Researcher: What surface does this nanobody cover? The target is an SH2 domain-containing protein from Spirurina.

Target: MHCRTEWIYPIDENLEKQLRQVAYFCRFAHRNNVISALLEQSEGAFVIRLSESKRKCLALSVRVPFSHNPTGVSHYLIIRNNNGFKLRGSNKYFPSIPMLVTHHSVMPEQLPCRLIFAHWGNRWKCTETNNNYDYPPNDNDDKCSKVGNDNQ

Starting nanobody: QVQLVESGGGLVQPGGSLRLSCAASGFAINSVLMGWYRQAPGKQRELVARFYRGRALWYADSVKGRFTISGDNAKNTVYLQMNSLKPEDTAVYYCNAIDLGSGRGSGPTFYWGQGTQVTVSS

Backbone model:
């Protein structure tokens, strides 16, 4: 059983092009490195990355108020289907990731705070780790879940 | 085993000072999030200060400028220096540690001390 592709896509060429120049996208960020970096930032700072639990899923990691999450960082799945992109649990779709994040910088919706476009000083070192999960797509990893836990 | 042991609580007059200590064992304090919570009678437990890798990350507005969280890696101990104490600071103070996990499907693990009573009364 493959992942429900109508909800979650691998990054394709069009999405890659959208995300190539934005400071908030880091394809191969490890979750704990993202948490450490976000803990140095103001509430609302965020990173978009591949989910470590499912490489075909995107994740939004947000520096949130400690009153919302004692760790200071919360992770949200981004679902892609024929209607576009949405945060899991929302009914609101966006045509692109930049539009999704720009909207949530004004209207937080389900997020505990507005997103902010943080200045990453010496640009956070999103060095590509050698994550050899480039896409030989014959892998039927059926553990992908569009409604999985918050554990990326 | 992981253990957090608080000490330094007591009775103090308004305007006084106390220093709480939280001795940790079973992990290094610079590898986890550390913090202090408090719970006053009839209220929910609230975060007072958060500490990570030698840095104070956050203080509650009610204690800013009066309380300082710090750590000593050699003693594996986190402190809360409480100055200019007020009756509303009366609470049980709990040390907290959060192990963020490996990032491979396990979520964070929370550890709590037994608490130490702070009473500010004239």
């Amino acid at each position: 059983m493959h992942c429900r592709t109508e909800w979650i896509y691998p990054i394709d060429e069009n999405l890659e092009k959208q995300l190539r120049q934005v400071a908030y996208f880091c394809r191969f960020a490890h979750r704990n490195n993202v948490i450490s970096a976000l803990l140095e930032q103001s509430e609302g700072a965020f990173v978009i990355r591949l989910s470590e639990s499912k490489r075909k899923c995107l994740a939004l990691s947000v520096r949130v108020p400690f009153s919302h999450n004692p760790t200071g960082v919360s992770h949200y799945l981004i679902i892609r289907n024929n209607n576009g992109f949405k945060l899991r649990g929302s009914n609101k779709y966006f045509p692109s990731i930049p539009m999704l994040v720009t909207h949530h910088s004004v209207m937080p919706e389900q997020l505990p705070c507005r997103l902010i476009f943080a200045h990453w000083g010496n640009r956070w070192k999103c060095t590509e780790t050698n994550n050899n999960y480039d896409y030989p797509p014959n892998d039927n990893d059926d553990k992908c879940s569009k409604v999985g836990n918050d554990n990326q | 085993q992981v253990q957090l042991v608080e000490s330094g609580g007591g009775l103090v007059q308004p305007g006084g000072s106390l220093r709480l200590s939280c001795a940790a064992s079973g992990f290094a304090i610079n590898s986890v999030l550390m913090g202090w919570y408090r719970q006053a009678p009839g209220k929910q437990r609230e975060l007072v200060a958060r500490f990570y890798r030698g840095r104070a990350l956050w203080y509650a507005d009610s204690v800013k400028g009066r309380f300082t969280i710090s750590g000593d890696n050699a003693k594996n101990t986190v402190y809360l220096q409480m100055n200019s104490l007020k009756p509303e600071d009366t609470a049980v103070y709990y040390c907290n540690a959060i192990d963020l996990g490996s990032g491979r499907g396990s979520g964070p693990t929370f550890y709590w001390g037994q608490g130490t009573q702070v009473t500010v009364s004239s």

Modeller: It covers a target helix bearing N32, I35, S36 and L39, and a loop bearing F66, P70 and T71. All structures and outcomes here are predicted, not measured. Numbering is sequential along each chain and follows no antibody scheme. Each design modifies the incumbent, the best nanobody so far, and is compared with it.

Researcher: What does L57Y/I98V/L100Y/G103P do?

Modeller: The binder's L57 rests on target L39 and F66, I98 on P70, and L100 on I35 and T71, while G103 grazes R31 and E52. The modelled interaction gets much weaker, and no reliable pose emerges. Proline may restrict CDR3, or the tyrosines may fit poorly, but these effects cannot be separated.

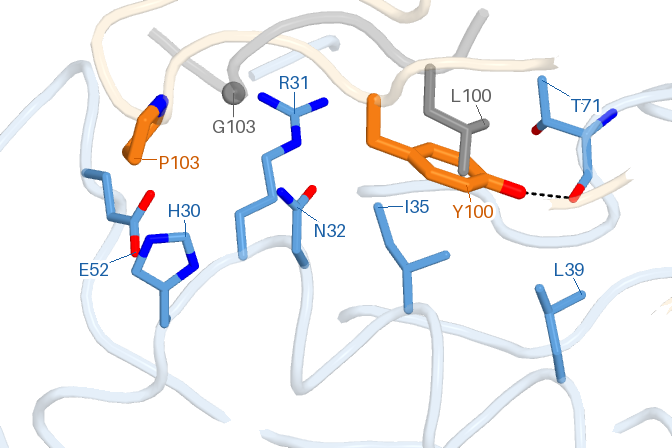
L100Y/G103P, with old side chains gray, new ones orange and target residues blue, including R31, I35 and T71. Only one of the repeated predictions is pictured each time, with dashes for its possible hydrogen bonds; some don't hold up in repeat predictions, and the text doesn't count them.

Researcher: And L57M/G107R?

Modeller: L57 in CDR2 lies against target L39 and F66; G107 in CDR3 has no steady partner. The pair is computed to be favorable and becomes the incumbent. M57 keeps only F66, R107 finds no lasting contact, and binder R55 gains a salt bridge to target E40. Flexible methionine may let CDR2 settle differently, though neither change is isolated.

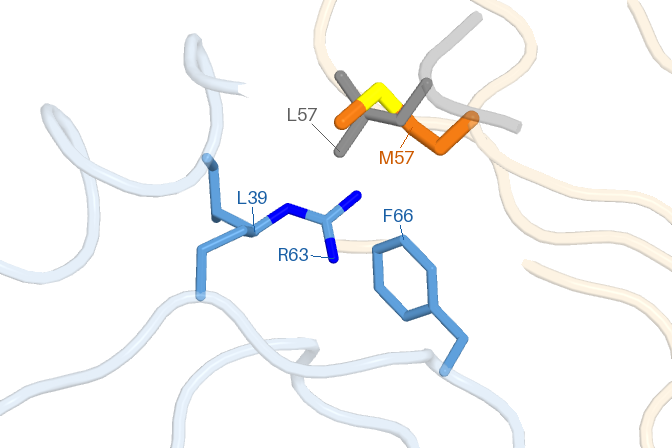
L57M beside target L39, R63 and F66.

Researcher: What about R55Q/G103N?

Modeller: Binder R55 makes that bridge to E40, and G103 brushes target N32 and E52. This design is computed to be strongly unfavorable, with no dependable placement. Losing the positive charge could explain it, as could losing glycine's backbone freedom.

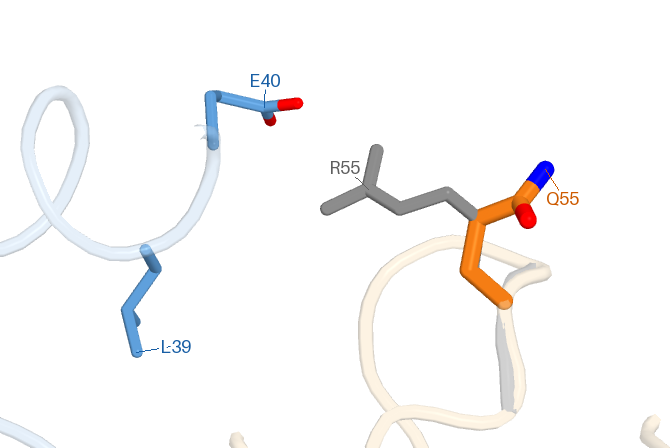
R55Q laid onto the incumbent's pose, near target L39 and E40.

Researcher: How does R50M/R104V fare?

Modeller: R50 in CDR2 leans on target F66 and hydrogen-bonds to the P70 backbone; R104 in CDR3 skims E52. The modelled interaction gets weaker. M50 contacts F66 and P70, V104 meets H30, and binder L33 and L47 reach F66. The added packing may not repay the hydrogen bond that methionine cannot donate.

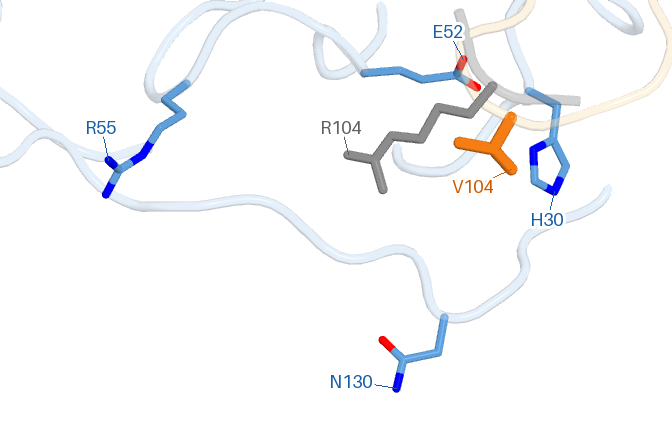
R104V with the target's H30, E52, R55 and N130.

Researcher: What happens with S102L/S106D in CDR3?

Modeller: S102 lightly touches target N32, and S106 has a backbone hydrogen bond to R31. The changes are computed to be unfavorable. L102 settles against N32 and I35, but D106 holds nothing steadily. Binder L100 loses I35, I98 loses T71, and R50 loses its bond to P70, suggesting that a shifted loop disturbs its neighbours.

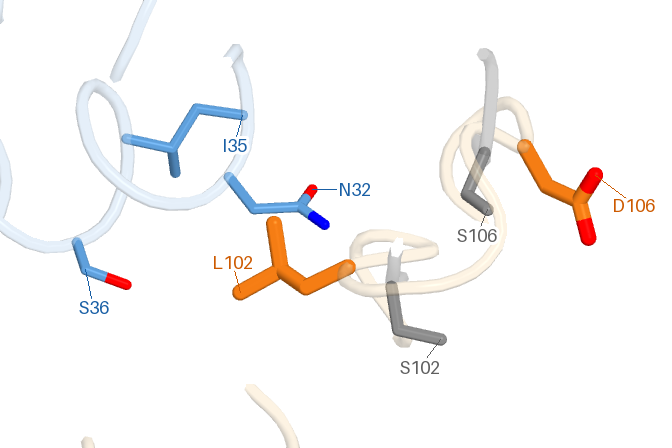
S102L/S106D with target N32, I35 and S36.

Researcher: And L100F/S102R/P108E, in the same loop?

Modeller: L100 sits on target I35 and T71, S102 grazes N32, and P108 rests on T71. The modelled interaction gets stronger, making this the incumbent. F100 covers I35 and L39, R102 still only grazes N32, and E108 forms a salt bridge with R31. Binder L33 gains F66, framework L47 gains P70 and W58 gains S67, while I98 leaves P70. The charge pair is a plausible contributor, though all three changes arrive together.

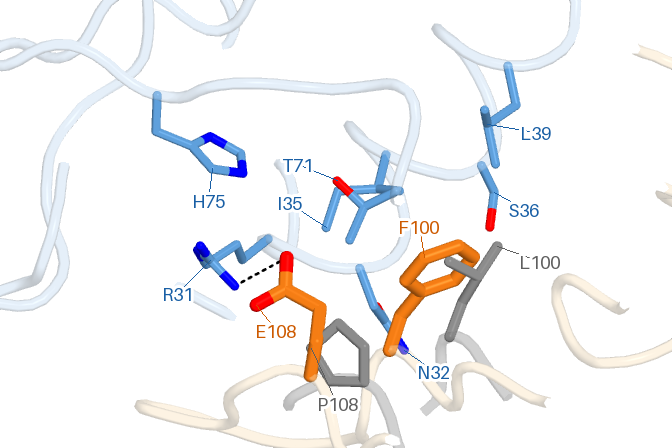
L100F/P108E near target R31, I35, L39 and T71.

Researcher: What comes of L33Y/M57T/G101L?

Modeller: L33 in CDR1 touches target F66 and T71, M57 touches F66, and G101 has a backbone hydrogen bond to N32. The set is computed to be highly unfavorable, leaving the pose uncertain. Tyrosine may crowd the target loop, threonine may fall short of F66, or leucine may distort CDR3.

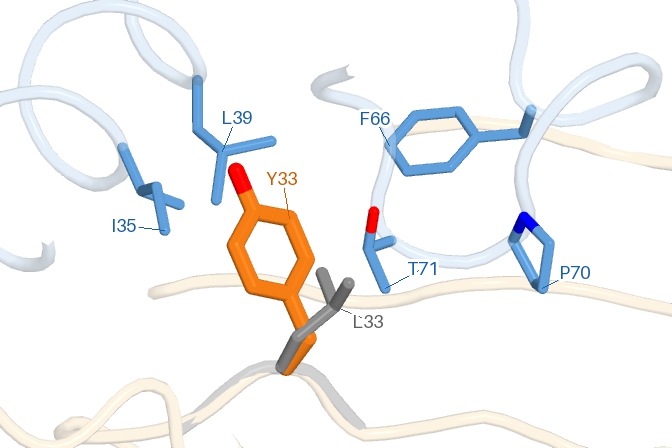
L33Y laid onto the incumbent's pose, near target L39, F66 and T71.

Researcher: How about L33F/I98T/R104A?

Modeller: L33 contacts target F66 and T71, I98 contacts T71, and R104 just reaches H30, E52 and D134. The modelled interaction becomes far weaker, again without a trustworthy pose. An aromatic ring at binder position 33 is common to this design and the previous one, so crowding there is a suspect.

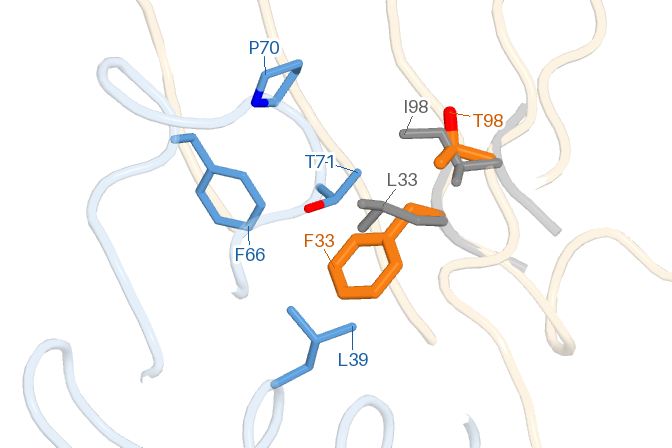
L33F/I98T laid onto the incumbent's pose, with target L39, F66, P70 and T71.

Researcher: What does Y52F/F100L/R102Q do?

Modeller: Y52 in CDR2 lies on target L39, F100 on I35 and L39, and R102 brushes N32. The modelled interaction is about unchanged, so the incumbent stays. F52 keeps L39, L100 keeps I35, and Q102 still brushes N32. Binder L33 trades F66 for L39, while R104 gains hydrogen bonds with H30 and D134. Neither the hydroxyl at 52 nor the ring at 100 seems essential, although the new bonds could be compensating.

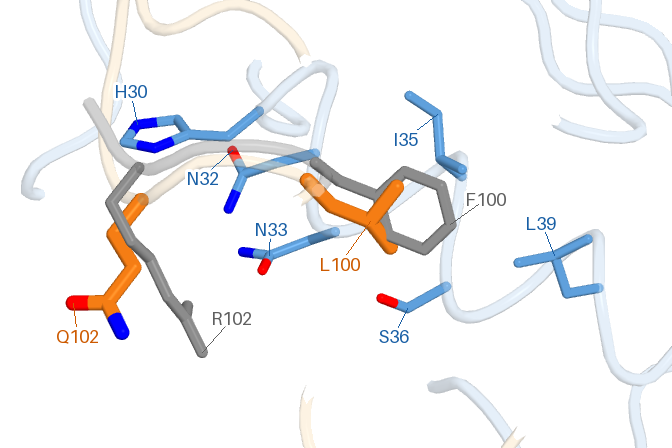
F100L/R102Q beside target N32, I35 and L39.

Researcher: And N30S/T109R?

Modeller: Neither N30 in CDR1 nor T109 in CDR3 holds the target steadily. The pair is computed to be neutral and is not kept. Binder R104 now meets target E52 and E108 meets I35, but the new side chains stay unengaged, probably explaining the small effect.

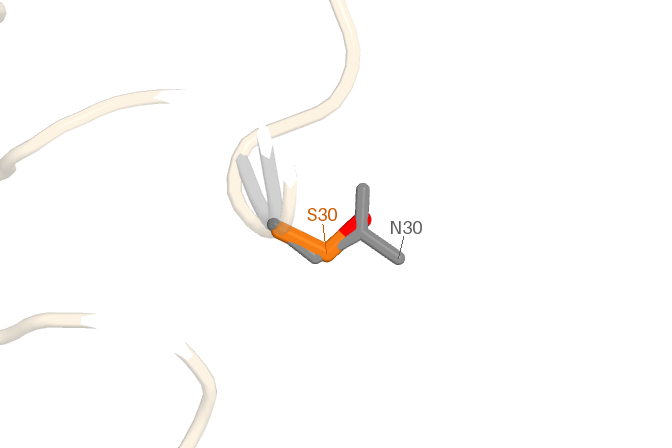
N30S, with no target residue close enough to draw.

Researcher: What about R102T/E108P?

Modeller: R102 skims target N32, and E108 pairs with R31. Here the modelled interaction gets much weaker. T102 still skims N32, but P108 loses the bridge and hardly reaches T71. Binder F100 gains T71, L47 loses P70, and R107 no longer sits near the like-charged R31. Since position 102 makes little contact and tolerates glutamine, the lost bridge is the likelier cause.

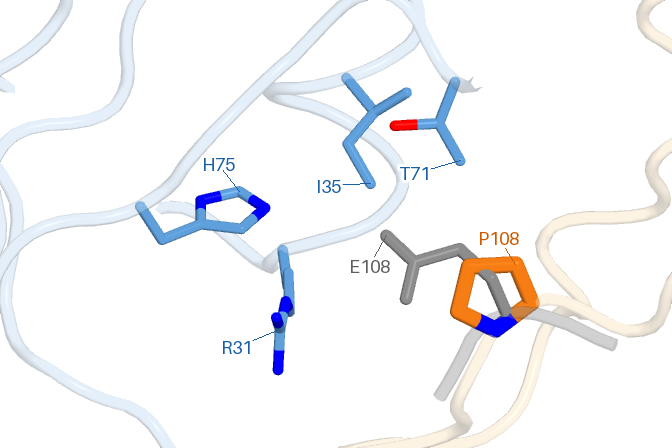
E108P with target R31, I35, T71 and H75.

Researcher: How does F100G/R107I turn out?

Modeller: F100 covers target I35 and L39, while R107 lies near R31. The design is computed to be very unfavorable and cannot be placed reliably. Separating like charges should help in principle, so I suspect glycine, which leaves no side chain to cover the hydrophobic helix face.

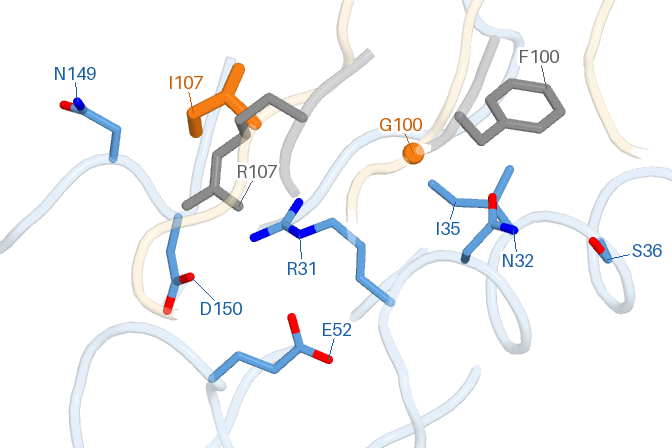
F100G/R107I with target residues including R31, N32 and I35.

Researcher: And V32Y/S106G?

Modeller: V32 in CDR1 has no steady partner, and S106 grazes target R31. The modelled interaction stays about level, and the incumbent remains. Y32 is also unengaged, G106 makes a backbone hydrogen bond to R31, and binder E108 adds T71. The serine side chain appears dispensable.

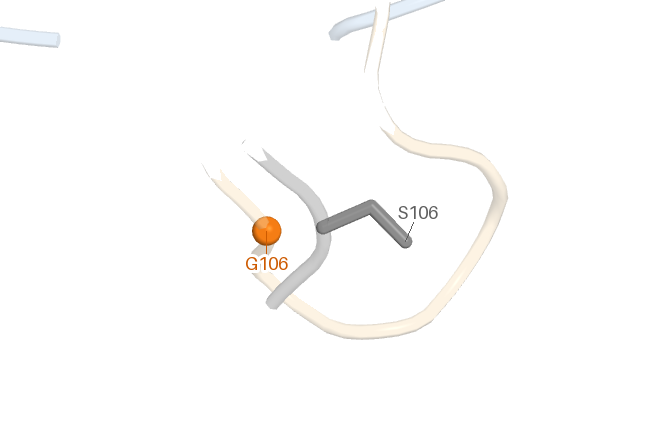
S106G, with no target residue near enough to show.

Researcher: What happens with A28P/N30S/V32L/I98V?

Modeller: The three CDR1 residues make no lasting target contact, and I98 rests on target T71. The modelled interaction gets stronger, and this becomes the incumbent. The CDR1 replacements remain unengaged, while V98 only brushes T71. The contacts don't explain the gain; an effect on loop shape is possible.

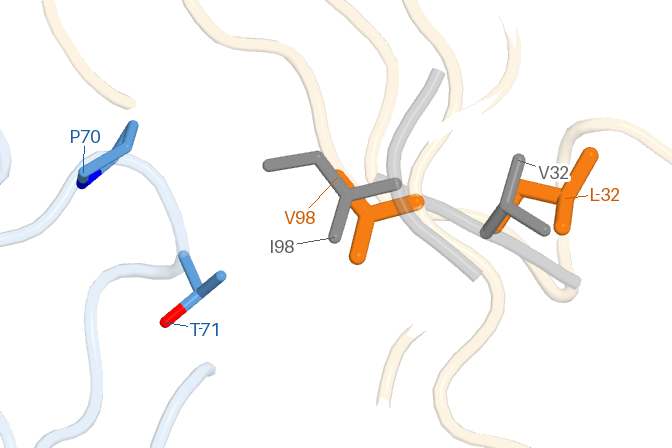
I98V/V32L with target P70 and T71.

Researcher: What about L33F/E108D?

Modeller: L33 touches target F66 and T71, and E108 bridges to R31. These changes are computed to be strongly unfavorable. F33 adds L39, D108 keeps the bridge, and binder V98 and F100 gain T71, yet W58 loses S67 and F110 loses P70. The ring may wedge the target loop away, consistent with the other aromatic changes at 33, though the shorter acid could also contribute.

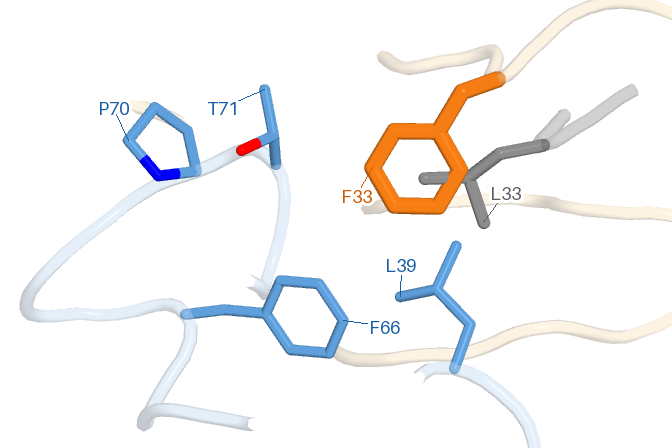
L33F among target L39, F66, P70 and T71.

Researcher: And S30N/F100L?

Modeller: S30 has no steady partner, and F100 lies on target I35 and L39. The modelled interaction is essentially the same, so the incumbent stands. N30 remains unengaged and L100 keeps I35, again suggesting that leucine supplies enough hydrophobic surface.

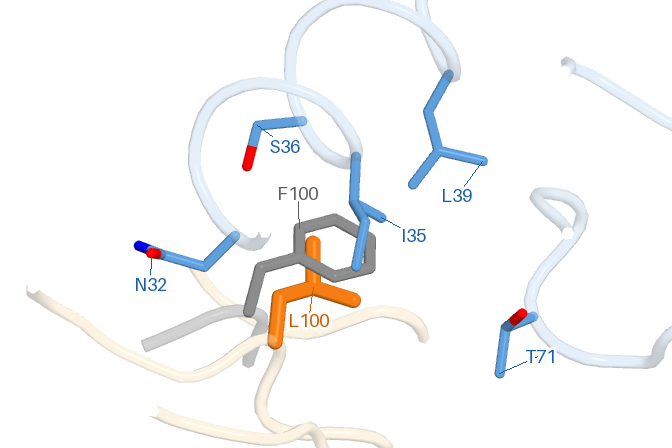
F100L near target I35, L39 and T71.

Researcher: Which design is best overall?

Modeller: The one combining L57M/G107R, L100F/S102R/P108E and A28P/N30S/V32L/I98V. Its modelled interaction is much stronger than the starting nanobody's, and its interface is confidently predicted.

Its sequence: QVQLVESGGGLVQPGGSLRLSCAASGFPISSLLMGWYRQAPGKQRELVARFYRGRAMWYADSVKGRFTISGDNAKNTVYLQMNSLKPEDTAVYYCNAVDFGRGRGSRETFYWGQGTQVTVSS

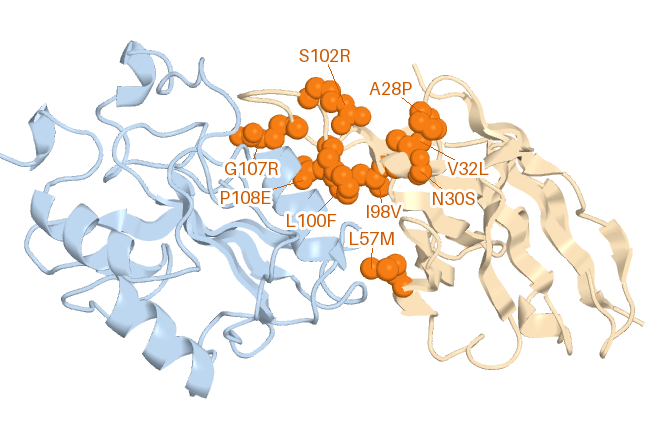
The whole final complex, with the target pale blue, the binder pale orange and side chains that differ from the start as orange spheres.

Researcher: What does this target want from a binder?

Modeller: The predictions favor hydrophobic packing flanked by complementary charges. On the target helix, I35 and L39 suit phenylalanine or leucine at binder position 100 and an aromatic residue at 52. Binder L33, L47, M57, W58 and F110 cover the target loop from F66 to T71, with R50 donating a hydrogen bond to the P70 backbone.

They also favor glutamate at binder position 108 facing target R31, and arginines at 53 and 55 facing target E40. In CDR3, G101 and G105 make backbone hydrogen bonds to target N32 and E52, while R104 engages H30, Y133 and Y135.

The warnings are inferences from combined changes. In the binder, avoid aromatic rings at 33, glycine at 100, replacing the glycines at 101 and 103, and giving up the polar contacts at 50, 55 or 108, even in exchange for more packing.